Antibody substitutions against a bacterial DUF35 domain-containing protein

The antibody fragment studied here covers a patch of strands and loops on a bacterial DUF35 domain-containing protein. On this surface, nonpolar isoleucine, valine and proline side chains lie among charged arginines and glutamates.

Target sequence: MSGDHGFRADPPTLLGSRDPATGQVYFPPRTLSADGALTRCEEVELSREGILHTWTQMGGRFYGQVDLPEKVRIQCVLAPGVPEIGAVYRLEAAAADDGAAGWRFARA

Starting heavy-chain and light-chain variable domains: VH: QVQLVQSGAEVKKPGASVKVSCKASGYTFKTGFMHWVRQAPGQGLEWMGYIMIGNGVTKYNEKFKGKATMTSDTSASTAYMELSSLRSDDTAVYYCARGDGLSLAFDYWGQGTTVTVSS VL: DIVMTQSPSTLSASVGDRVTITCKASQSIKKTLAWYQQKPGKAPKLLISDASSLQSGVPSRFSGSGSGTEFTLTISSLQPDDFATYFCQQTYNWPRTFGQGTKLEIK

Predicted complex (target, then binder):
Amino acid sequence: MSGDHGFRADPPTLLGSRDPATGQVYFPPRTLSADGALTRCEEVELSREGILHTWTQMGGRFYGQVDLPEKVRIQCVLAPGVPEIGAVYRLEAAAADDGAAGWRFARA
Amino acid sequence: QVQLVQSGAEVKKPGASVKVSCKASGYTFKTGFMHWVRQAPGQGLEWMGYIMIGNGVTKYNEKFKGKATMTSDTSASTAYMELSSLRSDDTAVYYCARGDGLSLAFDYWGQGTTVTVSS
Amino acid sequence: DIVMTQSPSTLSASVGDRVTITCKASQSIKKTLAWYQQKPGKAPKLLISDASSLQSGVPSRFSGSGSGTEFTLTISSLQPDDFATYFCQQTYNWPRTFGQGTKLEIK
Repeated sequence: MSGDHGFRADPPTLLGSRDPATGQVYFPPRTLSADGALTRCEEVELSREGILHTWTQMGGRFYGQVDLPEKVRIQCVLAPGVPEIGAVYRLEAAAADDGAAGWRFARA
Repeated sequence: QVQLVQSGAEVKKPGASVKVSCKASGYTFKTGFMHWVRQAPGQGLEWMGYIMIGNGVTKYNEKFKGKATMTSDTSASTAYMELSSLRSDDTAVYYCARGDGLSLAFDYWGQGTTVTVSS
Repeated sequence: DIVMTQSPSTLSASVGDRVTITCKASQSIKKTLAWYQQKPGKAPKLLISDASSLQSGVPSRFSGSGSGTEFTLTISSLQPDDFATYFCQQTYNWPRTFGQGTKLEIK
């Protein structure tokens, strides 16, 4: 059990949560909705590709925000290579020391 | 119950434009990718581009940059593709196809719209 | 662009036969390959994604295998409804590209 463990490796897939009443999607997943109604959320598999919204570089690594089709913005490590805002990025498995999460997004 | 219904066949003269529609039903048309695929008579399938419905971001196959323009209207649950400056070699069947975010494949297709360009 | 090459171009077989169609990619695409069936005058229909994952509602006589650069679609016991053209598609990168198709004809 892990509150920060929302990744399934084969195929690489993030597990978010959805408020069944409003359709709002969250990542990292939540048990209850964030909108004050506190609706019980259900697990949802998230799209494996999205669009890079922005990025930064810190400590020799690239970090980014990737917008998925489910209208959820993922905070993530990016694979090596100069990031390109607006490009399609795909979820992949990564070594644990490559951002501590075991996954990252890479230029598709 | 997902269904993509495209507009009817079109006959155009060279130099004209055509706008093909693709109306979605049976799922929430506010997210995901809509793709367009071309099939010339007796030929294989050729990916033309996509539009990401939620934010309108597009990506075109380089072959069709400047030729095709992809848009959507979420209130009408409809995606559009406009072809400009038509030539006879634009004669083809044009499909819309839904991109599936999990399989990365095209899981549902419209019935196709035949565009015929003749002088 | 990743080039997808199918073989054979045309395949003739009888009802009940086991048939195999091959798709080769010009570079590794891991398992990101889809198979489609297209009947004359109809849109393609997704059969298989991720090389081997059968789409819901597709008969179990269809199966896919492979990874890297070489992939196969197998129909274990050909039925009359399987007469169609089959396309592979890589879903590894952009642009998405299709094989040129294999026309399956029933003797």

All structures, and all verdicts on binding, are computed rather than measured. Numbering runs sequentially along each chain, not by an antibody convention. Each candidate is built from and compared with the current lead, initially the starting design.

1. Heavy-chain Tyr50 rests against target Val88, and heavy-chain Leu104 against target Arg48, Glu49 and Arg90. What follows from Tyr50Ile with Leu104Lys? Predicted binding is essentially unchanged, and the starting design stays. Neither new residue keeps a steady contact, but the antibody sits differently, so this says little about their fit in the original arrangement.

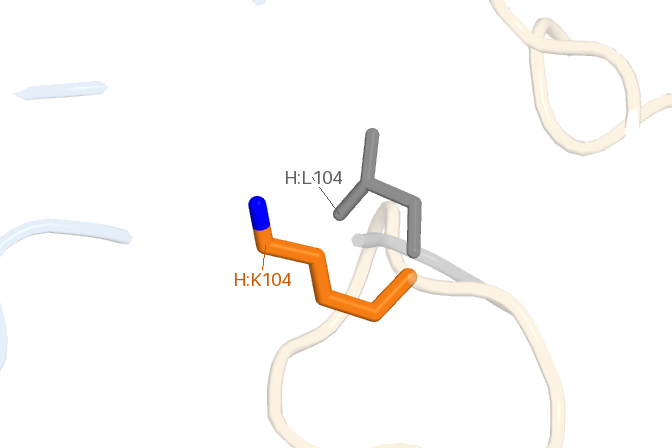
Heavy-chain Leu104Lys, with the old binder overlaid on the new pose; close-ups show old side chains gray, new ones orange and target residues (none here) blue. These views use one predicted model apiece and draw its polar contacts as dashes; the description keeps to bonds found in a majority of the models.

2. Heavy-chain Gly32 grazes target Pro69, while light-chain Arg96 forms a salt bridge with target Glu49 near target Arg90. How do Gly32Glu and Arg96Lys fare together? The candidate is far less likely to bind, by the model, and cannot be placed reliably. Lysine may reproduce arginine's pairing poorly, or the added acid may be unwelcome.

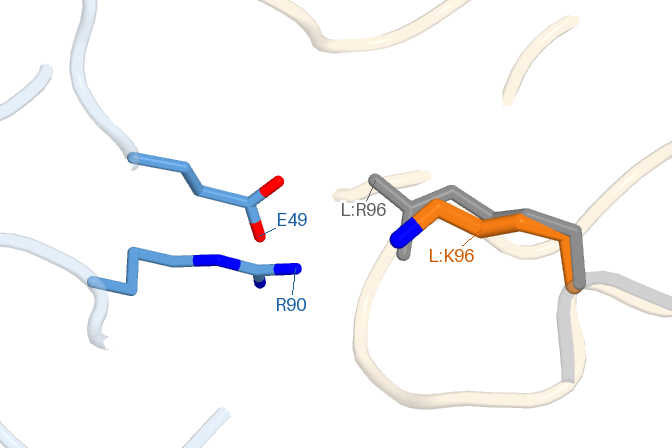
Light-chain Arg96Lys, overlaid on the earlier pose beside target Glu49 and Arg90.

3. What if heavy-chain Phe33Val and Tyr50His replace the rings lying against target Pro69 and Val88, respectively? Predicted binding is reduced. No dependable pose emerges, though smaller side chains plausibly cover these nonpolar residues less well.

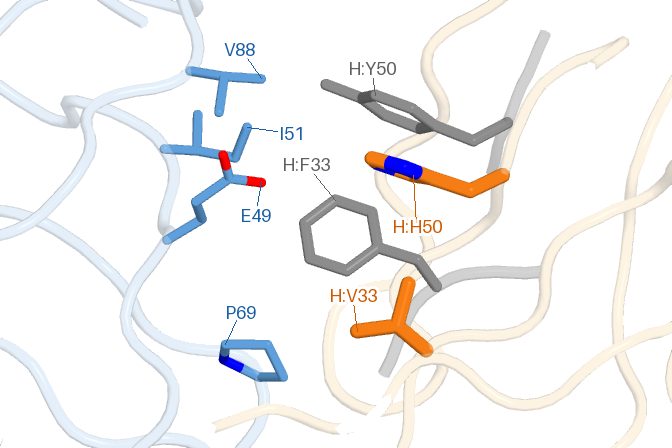
Heavy-chain Phe33Val and Tyr50His with target Glu49, Ile51, Pro69 and Val88.

4. Heavy-chain Lys30 brushes target Lys71, and heavy-chain Gly101 hydrogen-bonds to target Arg48, backbone to backbone. What do Lys30Asp and Gly101Thr do? A weaker binder is expected, and its placement is uncertain. Branched threonine may hinder the close backbone approach, although the aspartate could also contribute.

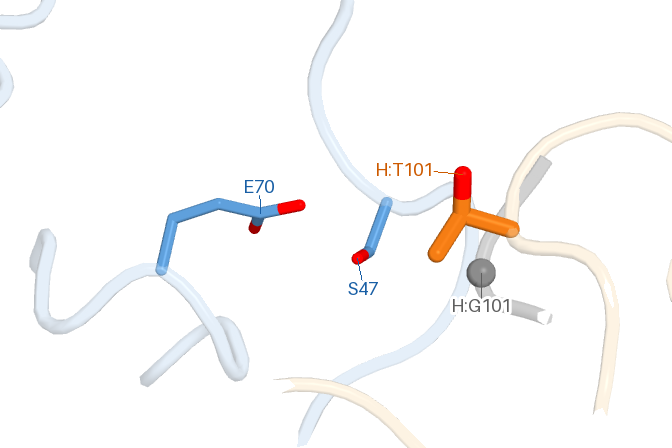
Heavy-chain Gly101Thr with target Ser47 and Glu70.

5. Heavy-chain Thr31 contacts target Glu70, while light-chain Thr32 hardly reaches target Arg90. What is the effect of Thr31Ser with Thr32Tyr? Predicted binding is improved, making this the current lead. The serine hydrogen-bonds to the backbone of target Pro69 and nestles against Pro69 and Lys71. The tyrosine lies against Arg90, a common pairing of ring and arginine. Heavy-chain Phe33 and Val57 gain contact with target Ile51, while heavy-chain Leu104 and light-chain Thr91 let go of Arg90. Either substitution could supply the benefit.

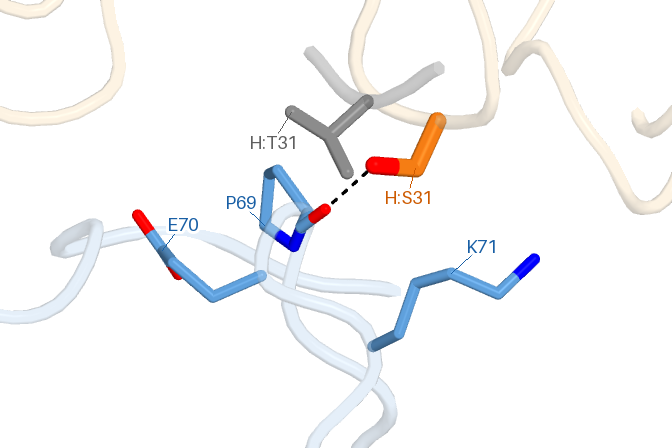
Heavy-chain Thr31Ser with target Pro69, Glu70 and Lys71.

6. What does heavy-chain Gly101Arg do alone, at the glycine whose backbone bonds to target Arg48? Predicted binding is sharply reduced, with no trustworthy pose. A long side chain probably cannot fit where the two backbones meet, and its charge may repel Arg48.

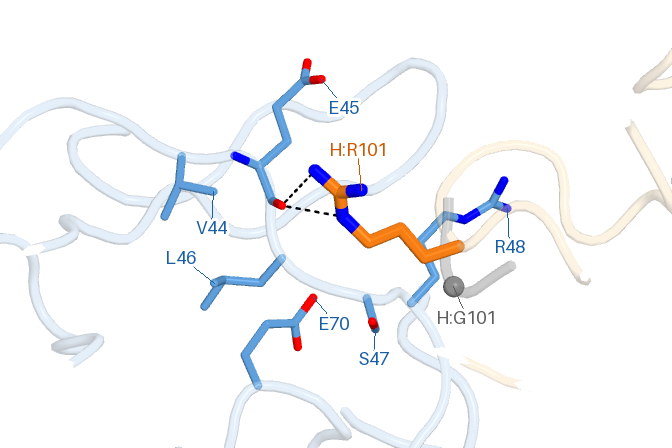
Heavy-chain Gly101Arg with target Val44 through Arg48 and Glu70.

7. Heavy-chain Phe33 now touches target Ile51, Pro69 and Val88, and light-chain Asp50 forms a salt bridge with target Arg48. How does Phe33Val with Asp50Phe compare? This is expected to be a much weaker binder, and its position is unresolved. Shrinking the nonpolar contact and removing the charge partner are both plausible costs.

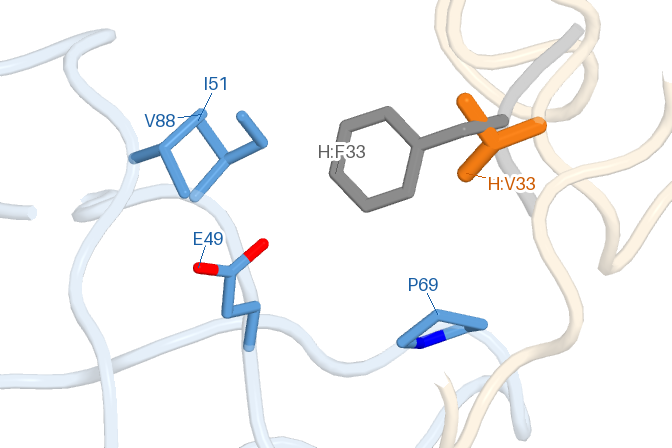
Heavy-chain Phe33Val, overlaid on the earlier pose beside target Glu49, Ile51, Pro69 and Val88.

8. Heavy-chain Gly54, in CDR-H2, has no lasting target contact. What comes of Gly54Tyr? The candidate is more likely to bind, by the model, and becomes the current lead. The ring settles against target Pro69 and Lys71, while heavy-chain Ser31 gives up those contacts and its hydrogen bond. A broad ring probably covers the proline and the lysine's hydrocarbon stem better than serine can.

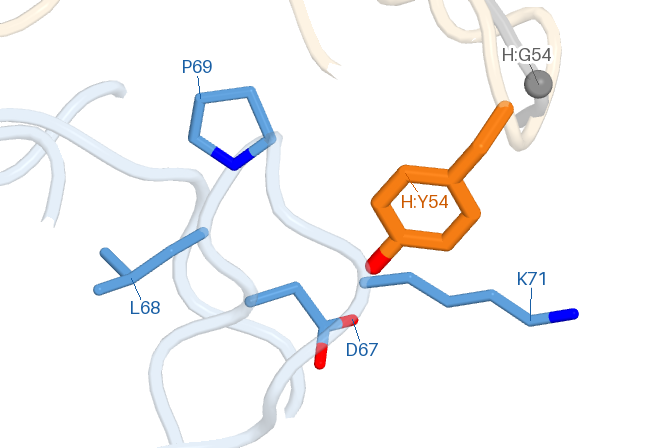
Heavy-chain Gly54Tyr with target Asp67, Leu68, Pro69 and Lys71.

9. Heavy-chain Phe33 leans on target Pro69, and light-chain Trp94 on target Val88. What happens with Phe33Asp and Trp94Leu? Predicted binding is greatly reduced, and no clear pose forms. Likely causes are a charge placed against nonpolar surface, the loss of tryptophan's wide face, or both.

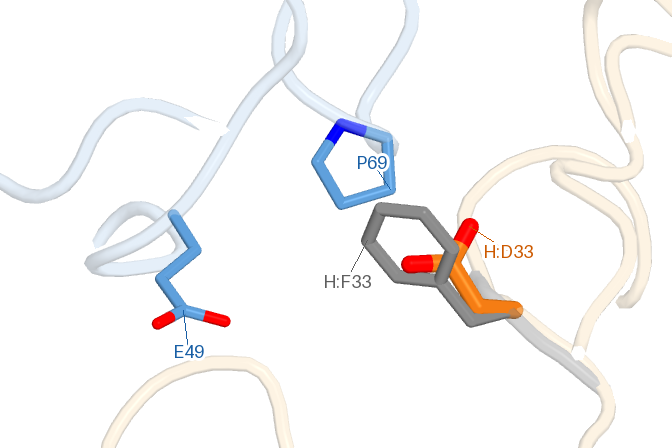
Heavy-chain Phe33Asp, overlaid on the earlier pose beside target Glu49 and Pro69.

10. Heavy-chain Met52 fits against target Ile51 and Pro69. How does Met52Tyr fare? A far weaker binder is expected. Tyrosine keeps the Ile51 contact and hydrogen-bonds to the backbone of target Asp67, but both it and heavy-chain Tyr54 lose Pro69. Heavy-chain Ser31 regains its earlier contacts. The added hydrogen bonds apparently cannot replace the fit of flexible methionine.

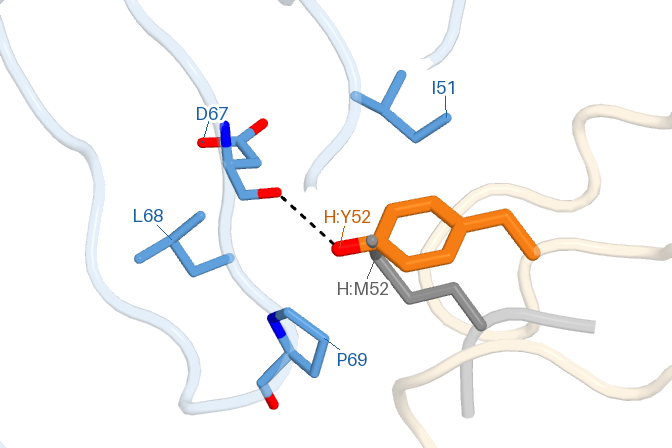
Heavy-chain Met52Tyr with target Ile51, Asp67, Leu68 and Pro69.

11. In the current lead, heavy-chain Ser31 only skims target Pro69 and Glu70. What does Ser31Ile bring? Predicted binding is reduced. Isoleucine presses against both residues, and heavy-chain Gly32 gains a backbone hydrogen bond to Pro69, so the contacts do not explain the decline.

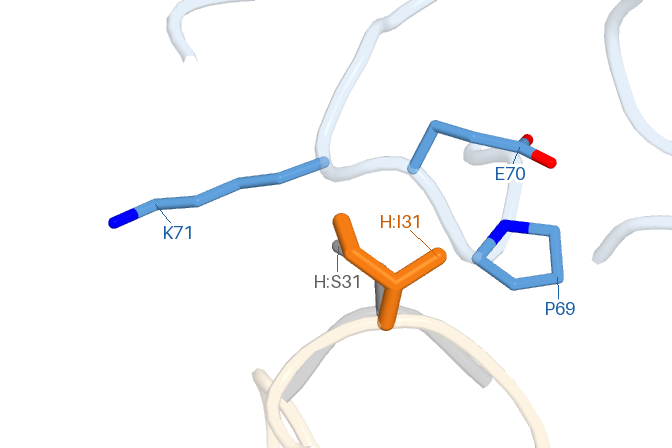
Heavy-chain Ser31Ile with target Pro69, Glu70 and Lys71.

12. Heavy-chain Tyr54 covers target Pro69 and Lys71. What happens when Tyr54Phe removes its hydroxyl? Predicted binding is about the same, and tyrosine is retained. Phenylalanine makes the same contacts, suggesting that the ring does the work.

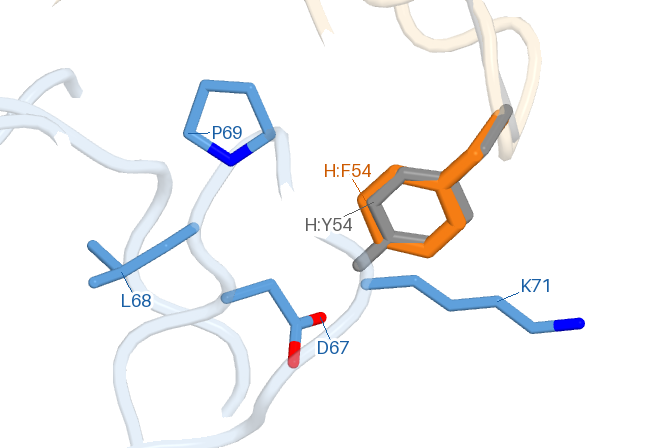
Heavy-chain Tyr54Phe with target Asp67, Leu68, Pro69 and Lys71.

13. Heavy-chain Phe33 meets target Pro69, and light-chain Asp50 pairs with target Arg48. What results from Phe33Ser with Asp50Trp? By the model, binding is much less likely, and the pose is uncertain. Serine offers little nonpolar surface and tryptophan cannot form a salt bridge, so either may be responsible.

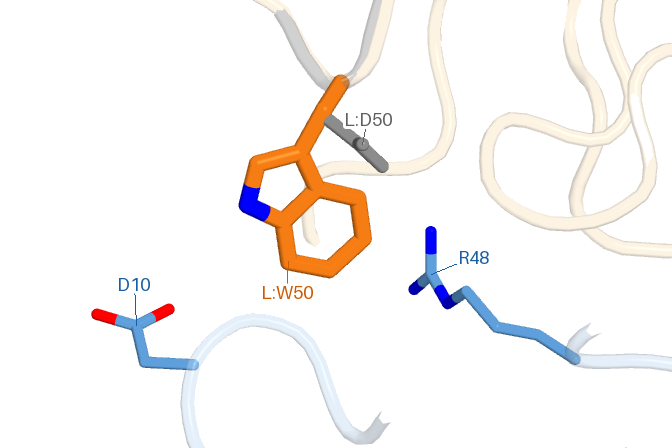
Light-chain Asp50Trp, overlaid on the earlier pose beside target Asp10 and Arg48.

14. Heavy-chain Gly32 lightly touches target Pro69, as light-chain Asn93 does target Ala108. How do Gly32His and Asn93Gly compare? The candidate is expected to be a stronger binder and takes over as the current lead. Both new residues remain marginal contacts, while heavy-chain Ser31 now rests on target Glu70. The loops may have adjusted, but the contacts offer no clear explanation or way to divide the credit.

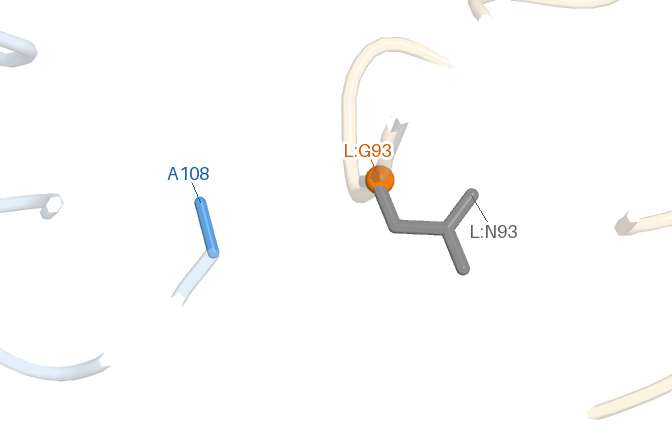
Light-chain Asn93Gly with target Ala108.

15. Heavy-chain Tyr54 lies over target Pro69 and Lys71, and heavy-chain Gly101 bonds to the backbone of target Arg48. What about Tyr54Trp with Gly101Tyr? Predicted binding falls steeply, leaving no reliable pose. Crowding at the glycine site would agree with candidate 6, and tryptophan's own effect remains unknown.

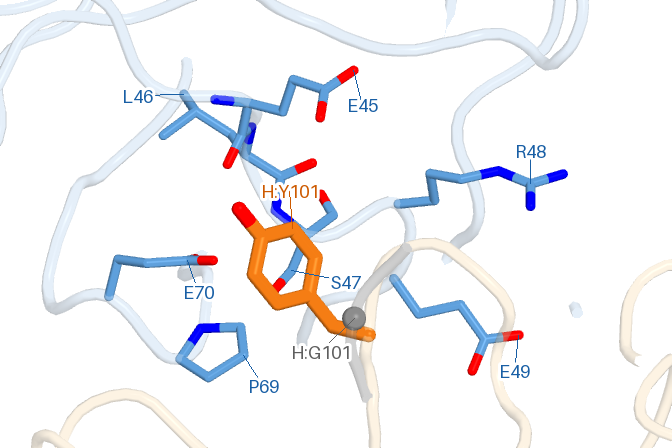
Heavy-chain Gly101Tyr, overlaid on the earlier pose beside target Glu45 through Glu49, Pro69 and Glu70.

16. With heavy-chain Gly101 bonded to target Arg48 and light-chain Tyr32 against target Arg90, what do Gly101Ser and Tyr32Phe do? The model makes this candidate less likely to bind. Serine preserves the backbone bond, touches target Ser47 and hydrogen-bonds to target Glu70, and phenylalanine contacts both arginines. However, heavy-chain Phe33 leaves target Ile51 and heavy-chain Leu104 leaves Arg48. Even serine may shift the neighboring packing, though the missing tyrosine hydroxyl could also matter.

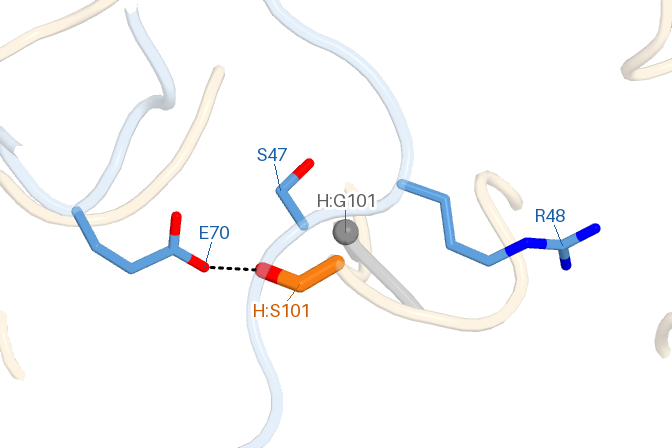
Heavy-chain Gly101Ser with target Ser47, Arg48 and Glu70.

17. What is the effect of heavy-chain Met52Phe, where methionine contacts target Ile51 and Pro69? Predicted binding is greatly reduced. Phenylalanine reaches both residues, but heavy-chain Tyr54 loses Pro69, and heavy-chain Ser31 trades target Glu70 for a hydrogen bond to the Pro69 backbone. As in candidate 10, a rigid ring seems to disturb its neighbors.

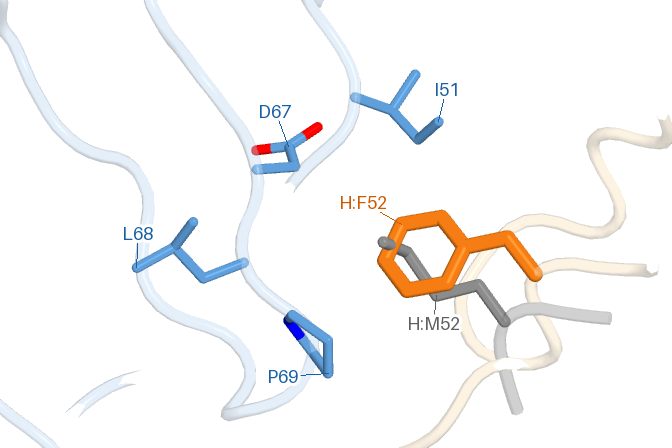
Heavy-chain Met52Phe with target Ile51, Asp67, Leu68 and Pro69.

18. Heavy-chain Ser103, in CDR-H3, makes glancing contact with target Arg48. How does Ser103Arg fare? Predicted binding is effectively unchanged, so the current lead stands. The new arginine finds no steady partner and probably points into solvent.

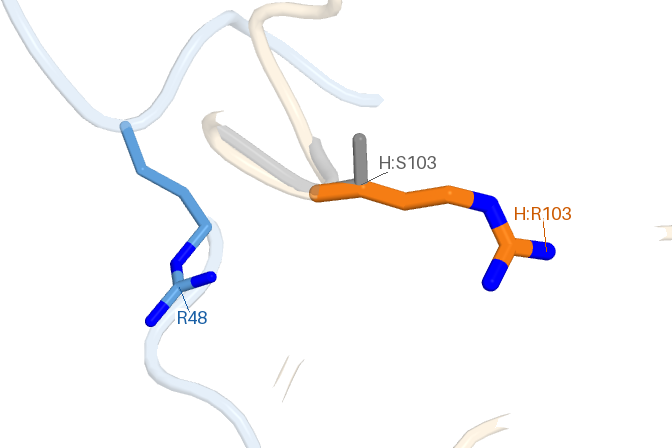
Heavy-chain Ser103Arg with target Arg48.

The best design overall is candidate 14, carrying heavy-chain Thr31Ser, Gly32His and Gly54Tyr with light-chain Thr32Tyr and Asn93Gly. Its interface is confidently modelled, and its predicted binding is far better than the starting design's.

Its sequence: VH: QVQLVQSGAEVKKPGASVKVSCKASGYTFKSHFMHWVRQAPGQGLEWMGYIMIYNGVTKYNEKFKGKATMTSDTSASTAYMELSSLRSDDTAVYYCARGDGLSLAFDYWGQGTTVTVSS VL: DIVMTQSPSTLSASVGDRVTITCKASQSIKKYLAWYQQKPGKAPKLLISDASSLQSGVPSRFSGSGSGTEFTLTISSLQPDDFATYFCQQTYGWPRTFGQGTKLEIK

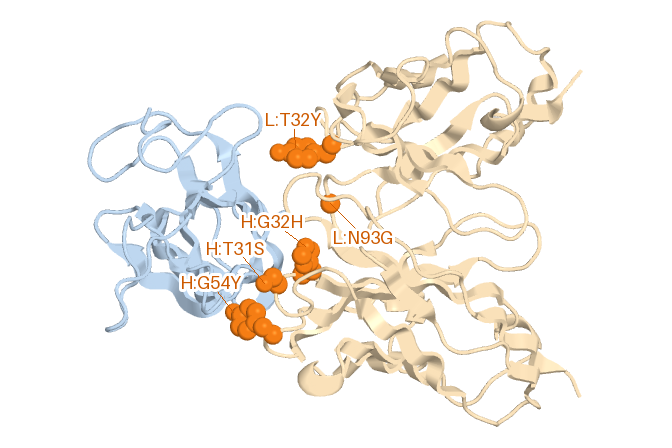
The final complex, with the target pale blue, the binder pale orange and side chains that differ from the start as orange spheres.

The predictions favor nonpolar cover over target Ile51, Pro69 and Val88. That means flexible methionine at heavy-chain 52 and tyrosine or phenylalanine at heavy-chain 54, reaching target Pro69 and Lys71. The rings of heavy-chain Phe33 and Tyr50 and light-chain Trp94 complete the cover, although they are changed only in paired substitutions, and the case for Tyr50 is weakest.

Along the charged surface, the favored design keeps heavy-chain Gly101 and Leu102 hydrogen-bonded to target Arg48, with heavy-chain Leu104 alongside. Light-chain Asp50 and Arg96 supply opposite charges for target Arg48 and Glu49, respectively, while the ring of light-chain Tyr32 and the backbone of light-chain Tyr92 meet target Arg90.

The predictions argue against rings at heavy-chain 52, isoleucine in place of heavy-chain Ser31, and side chains at heavy-chain 101, especially large ones. With less certainty, they also disfavor shrinking heavy-chain Phe33 or altering either salt bridge. Extra contacts alone do not ensure better predicted binding, particularly when existing packing is lost.